Designing a nanobody against a mycoredoxin

The target was a mycoredoxin, a small redox protein, from a Chloroflexota bacterium. The site was a helix and the strands and loops beside it.

The target sequence was: MSNGIMMYSTTWCPDCRTAKRVFKEEQIAYTEIDIEKDESARDLVVKLNGGNQVVPTIVFPDGSMLAEPSAAVLKEKIASLR

The starting nanobody, numbered sequentially along its chain, was: QVQLVESGGGLVQAGGSLRLSCAASGSTSIMLIVGWYRQAPGKQRDFLAVINRGGNATYADSVKGRFTISRDNAKNTAYLQMNSLKVEDTAVYYCAALIAGLSPSAYWGQGTQVTVSS

Predicted complex (target, then binder):
């Protein structure tokens, strides 16, 4: 259940610690990109979020997206993909 | 190697319409987020529209009401319908996408020329 989960973050991202902990606990691999280092990816995510830079933004293989999810919401999403 | 391929550009009279298409070549993975941009000679690249897999779309103010982004998930293709075209819309049009199961970096097409004549 690892391939295709993408986490868009910044260098400083307190809420990303929650997401990383959940992924580690659930043994889920993910790819992280710093949106400050990829302007094209940042622009797509920010524009879709209505102009707000919301981190973490997590994009799942089924096409769904979560912005700043709580641990509970994230765990529920992971379970639905299993 | 995955590449995005734009099509549907060309020459059109002012007031006319064109529909651009964007598809991923070399992959069956779903384009999760697709955006359209354009760049006229000597200008910075401009954002036009973006759409997610569920059909949520956002537009630049400059094209709102004239341009419509859409997608056909069965064909893994995104579209930009451009109506009421003006000479000022002349540019190379690019699509960009975040693609499921691949690098989280954006993928870009090589561009398709749209020329609007008066």

Every structure and outcome here was computed, and none was measured.

In the starting model, the binder's Ile33, Val50 and Leu98 covered a hydrophobic patch around the target's Tyr8, Leu44 and Leu48. The binder's Tyr37, Ser105 and Trp108 hydrogen-bonded to the target's Asp43, Asp38 and Ser40, respectively. Each candidate was made from the working design, the best so far, and compared with it.

The first candidate, I51L/A97S/A106V, scored far below the start. Binder residue 51 in CDR2 had grazed the target's Leu48, while 97 and 106 in CDR3 had lain against Leu44 and Ser40. The variant had no reliable placement, and no single substitution could be blamed.

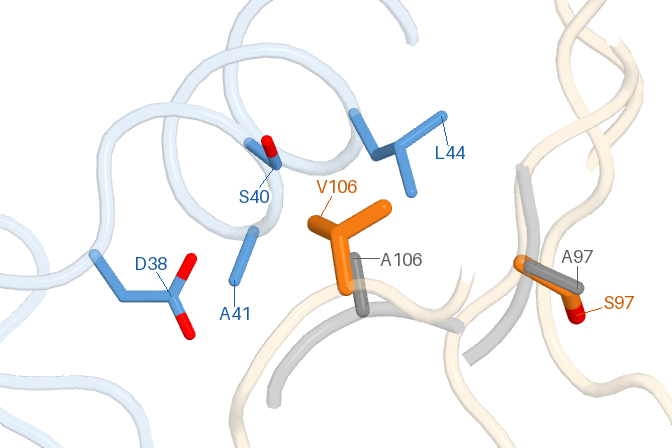
A106V and A97S are laid onto the earlier pose, with old side chains gray, new ones orange, and target Asp38, Ser40, Ala41 and Leu44 blue. In every panel, a dashed line is a polar contact in that particular model; some don't hold up in repeat predictions, and the text doesn't count them.

N56I, in CDR2, was predicted to be tolerated, with no real change. Both side chains only brushed the target's Leu48, so the added hydrocarbon apparently found little to cover. The start was retained.

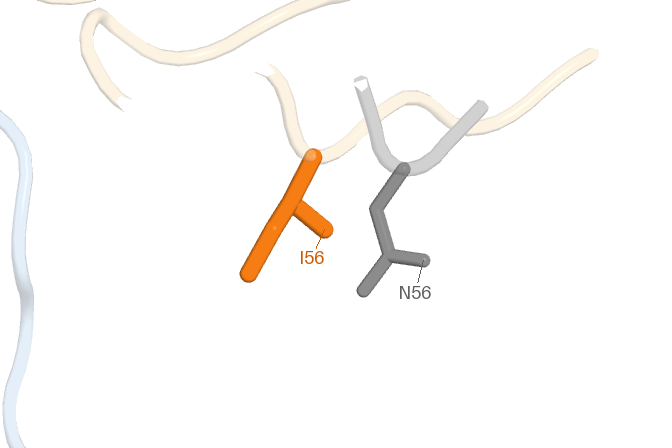
N56I is shown with no target residue close enough to draw.

I33T, in CDR1, was strongly disfavored by the calculation. The isoleucine had rested on the target's Leu44 and Leu48, and with threonine no dependable complex emerged. A smaller side chain bearing a hydroxyl probably made a poor partner for those leucines.

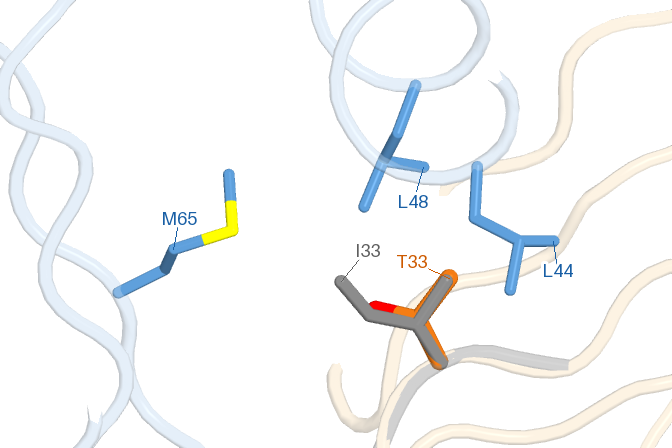
I33T is laid onto the earlier pose beside target Leu44, Leu48 and Met65.

V50D/A97Y/L98F ranked far lower than the working design. The binder's Val50 in CDR2 had packed against the target's Lys47 and Leu48, and its Leu98 in CDR3 against Tyr8, Ala41 and Leu44. The docking became uncertain. A charge on this nonpolar surface, crowding by the new rings, or both could have been responsible.

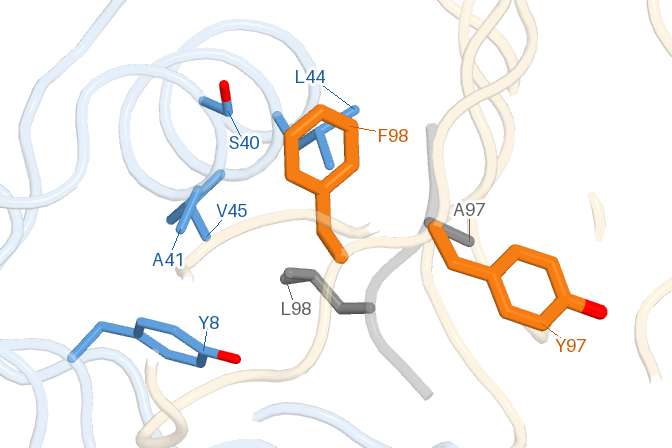
L98F and A97Y are laid onto the earlier pose near target Tyr8, Ala41 and Leu44.

G35A, in CDR1, was predicted to be severely damaging. The glycine had just reached the target's Leu44, and adding only a methyl group left the binder without a credible pose. The likely reading was that this spot had no room for a side chain.

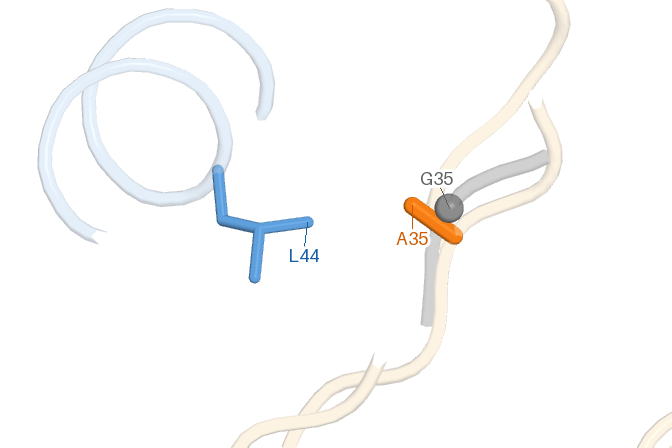
G35A is shown beside target Leu44.

A100V, in CDR3, scored level with the working design. Alanine had made no consistent contact, whereas valine reached the target's Gly4. That peripheral touch seemed to be worth little, and the substitution was not kept.

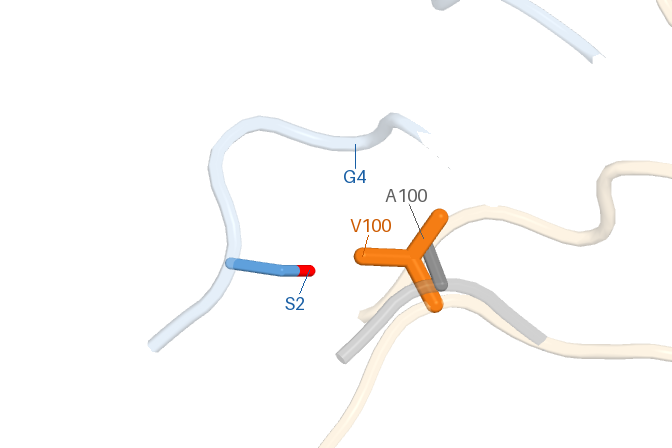
A100V is shown in the new pose near target Ser2 and Gly4.

L32N, in CDR1, ranked about the same. Leucine had skimmed the target's Met6 and the stretch from Val59 to Gly63; asparagine settled against Met6 and Val59. The binder's Thr58 also gained a hydrogen bond to the target's Leu48 backbone, and its Ala100 met Met6. The position evidently accepted a polar residue, but the extra contacts brought no advantage and the start stayed.

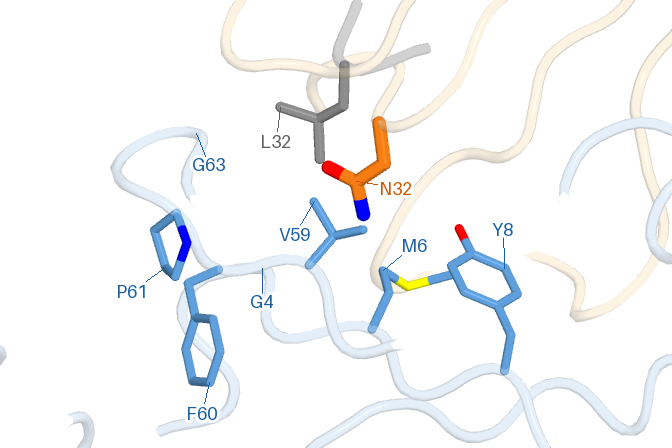
L32N is shown with target residues including Met6, Val59 and Gly63.

I51F, in CDR2, scored far below the working design. Isoleucine had hardly touched the target's Leu48, yet phenylalanine left no trustworthy docking. So faint a contact did not explain this. Position 51 usually faces a nanobody's core, which the ring may have disturbed.

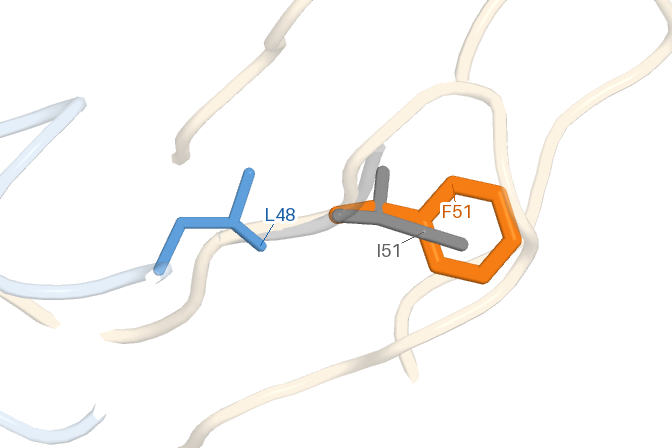
I51F is laid onto the earlier pose beside target Leu48.

For I33F, in CDR1, the calculation was heavily unfavorable. Isoleucine's packing on the target's Leu44 and Leu48 gave way to an unresolved pose. Since threonine had also fared badly, the position seemed to need the right size and shape as well as hydrophobicity.

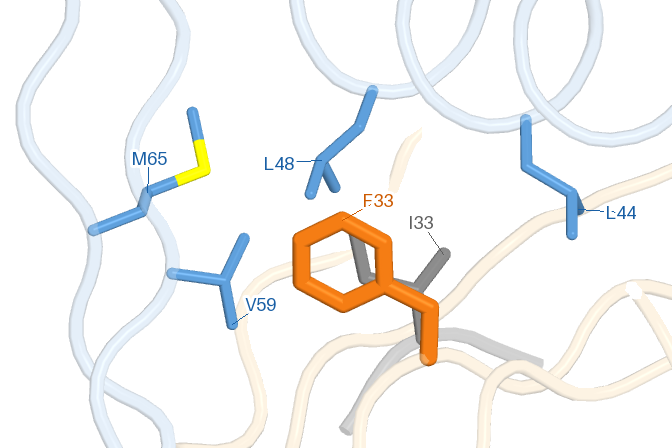
I33F is shown with target Leu44, Leu48, Val59 and Met65.

T28D/L32E/L98I was favored by the calculation and became the working design. In CDR1, residue 28 made no lasting contact before or after, while Glu32 packed on the target's Met6, which leucine had only grazed. In CDR3, Ile98 kept leucine's partners, the target's Tyr8, Ala41 and Leu44. The binder's Asn52 gained contact with the target's Val59 and Gly63, and its Thr58 bonded to the Leu48 backbone, though its Pro104 left the target's Ile33. This candidate alone could not apportion the credit.

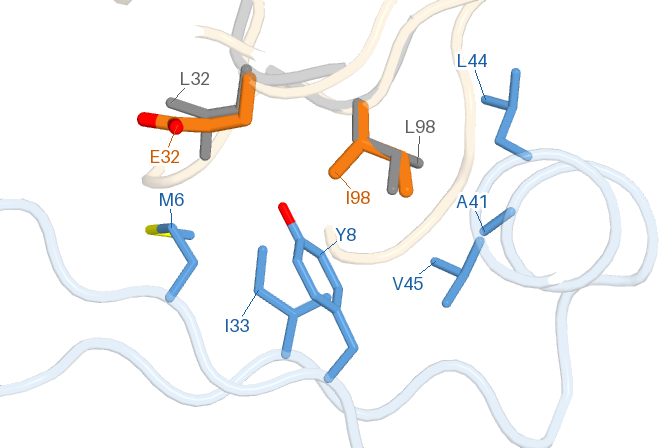
L98I and L32E are shown in the new pose with target Met6, Tyr8, Ala41 and Leu44.

T58N/I98L/A100N ranked far below that new working design. In CDR2, Asn58 bonded to the backbone of the target's Lys47 and Leu48, but lacked threonine's packing on Lys47. In CDR3, Leu98 kept the same neighbors, while Asn100 had a looser hold on the target's Met6 than alanine had. The pose shifted, and the binder's Asn52 left the target's Val59 and Gly63. Added hydrogen bonding apparently could not make up for poorer packing.

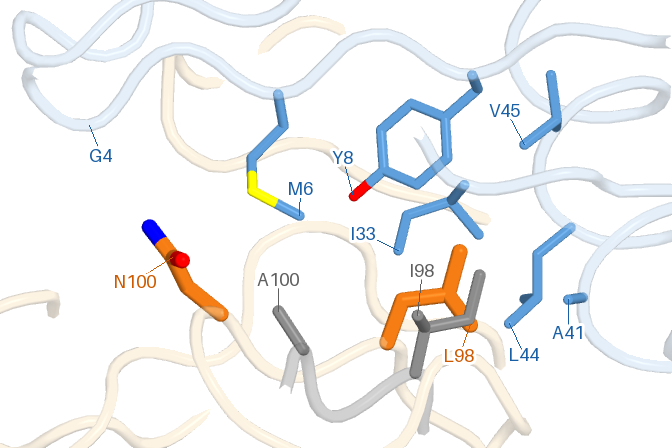
I98L and A100N are shown with target Met6, Tyr8, Ala41 and Leu44.

I51L/A97I/I98L was predicted to be very damaging. The binder's Ile51 and Ala97 had lightly touched the target's Leu48 and Leu44, with Ile98 on the hydrophobic patch, and afterward no placement was convincing. All three positions stayed nonpolar, which suggested a problem of shape without revealing where.

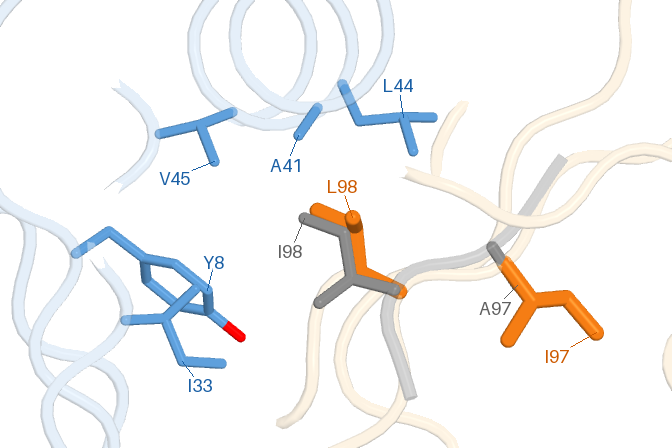
I98L and A97I are laid onto the earlier pose near target Tyr8, Ala41 and Leu44.

V34P/G35L/I98L scored far lower than the working design. Both CDR1 residues had bordered the target's Leu44, and the variant could not be docked with confidence. Proline may have distorted the binder's strand, and leucine at 35 was bulkier than the alanine already tried, but their effects were not separated from I98L.

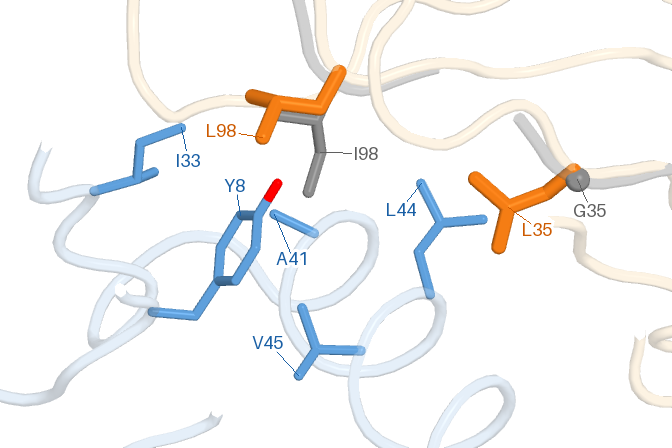
I98L and G35L are laid onto the earlier pose near target Tyr8, Ala41 and Leu44.

The calculation strongly disfavored N56D/S105R/A106G. In CDR3, Arg105 lost serine's hydrogen bond to the target's Asp38 and hardly reached it, despite the opposite charge. Gly106 kept its backbone bond to Asp38 but gave up alanine's packing on the target's Ser40 and Ala41. In CDR2, Asp56 retained only a light touch on the target's Leu48, and Asn52 lost hold of the target's Val59 and Gly63. Any of these losses might have contributed.

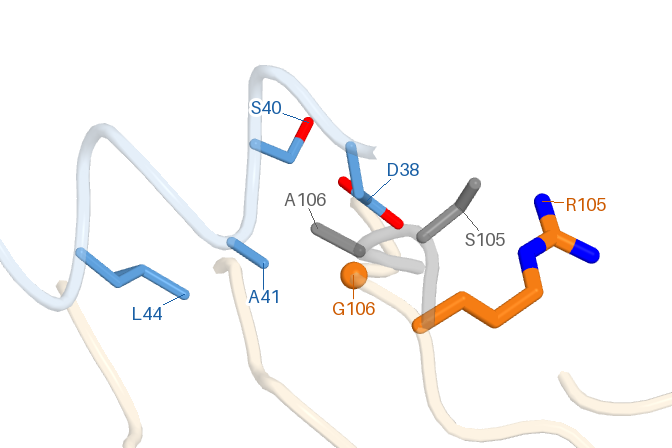
A106G and S105R are shown with target Asp38, Ser40, Ala41 and Leu44.

I98L by itself ranked lower than the working design, which stayed. Both isomers packed on the target's Tyr8, Ala41 and Leu44, so the contacts did not account for the difference. Isoleucine's branch near the backbone may have fitted better or steadied CDR3. This reversal suggested that L98I had contributed to the earlier gain.

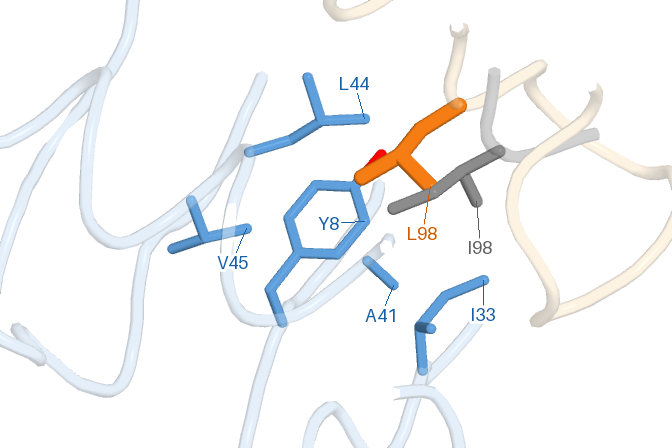
I98L is shown with target Tyr8, Ile33, Ala41, Leu44 and Val45.

S103R, in CDR3, was predicted to be advantageous and was carried forward. Neither serine nor arginine made a persistent target contact. The neighboring Pro104, however, now packed on the target's Thr31 and Ile33, while the binder's Asn52 lost its packing on the target's Val59 and Gly63, and Ser105 its packing on Asp38. The benefit was plausibly indirect, through the way the loop sat.

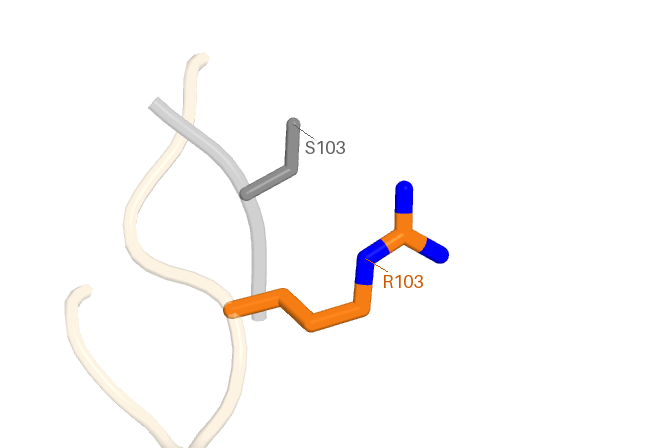
S103R is shown with no target residue close enough to draw.

G35S/A96G/A106G scored far below the updated working design. The binder's Gly35 and Ala96 had flanked the target's Leu44, and its Ala106 had covered Ser40 and Ala41. No reliable pose remained. A side chain at 35 was again a suspect, although the new glycines could also have loosened CDR3.

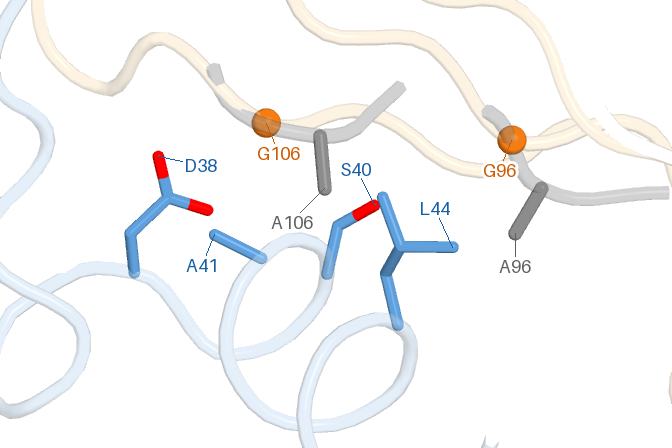
A106G and A96G are shown with target Asp38, Ser40, Ala41 and Leu44.

The best design overall carried T28D/L32E/L98I/S103R. It ranked far higher than the start, with a confidently predicted interface.

Its sequence was: QVQLVESGGGLVQAGGSLRLSCAASGSDSIMEIVGWYRQAPGKQRDFLAVINRGGNATYADSVKGRFTISRDNAKNTAYLQMNSLKVEDTAVYYCAAIIAGLRPSAYWGQGTQVTVSS

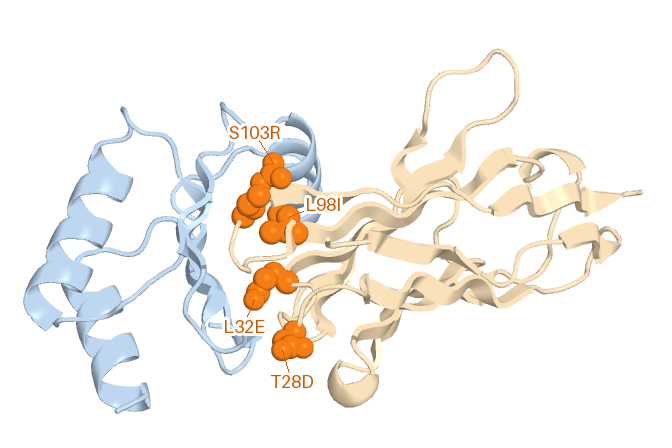
The final complex is shown with the target pale blue, the binder pale orange, and side chains that differ from the start as orange spheres.

For this target, the predictions favored closely fitted aliphatic side chains over Tyr8, Ala41, Leu44 and Leu48. On the binder, that meant isoleucine at 33, isoleucine over leucine at 98, and glycine at 35, with Val50 alongside. Around this center, the binder's Tyr37, Ser105 and Trp108 hydrogen-bonded to the target's Asp43, Asp38 and Ser40, and its Thr58 to the Leu48 backbone. Its Phe47, Pro104 and Ala106 added packing, though none of these surrounding residues was changed alone.

The edges were more forgiving in the calculations, accepting polar residues at binder position 32, isoleucine at 56 and valine at 100, and favoring arginine at 103. What the predictions argued against was a smaller polar or larger aromatic residue at 33, a side chain at 35, a ring at 51 and, less certainly, combined changes that disturbed Ser105 and Ala106.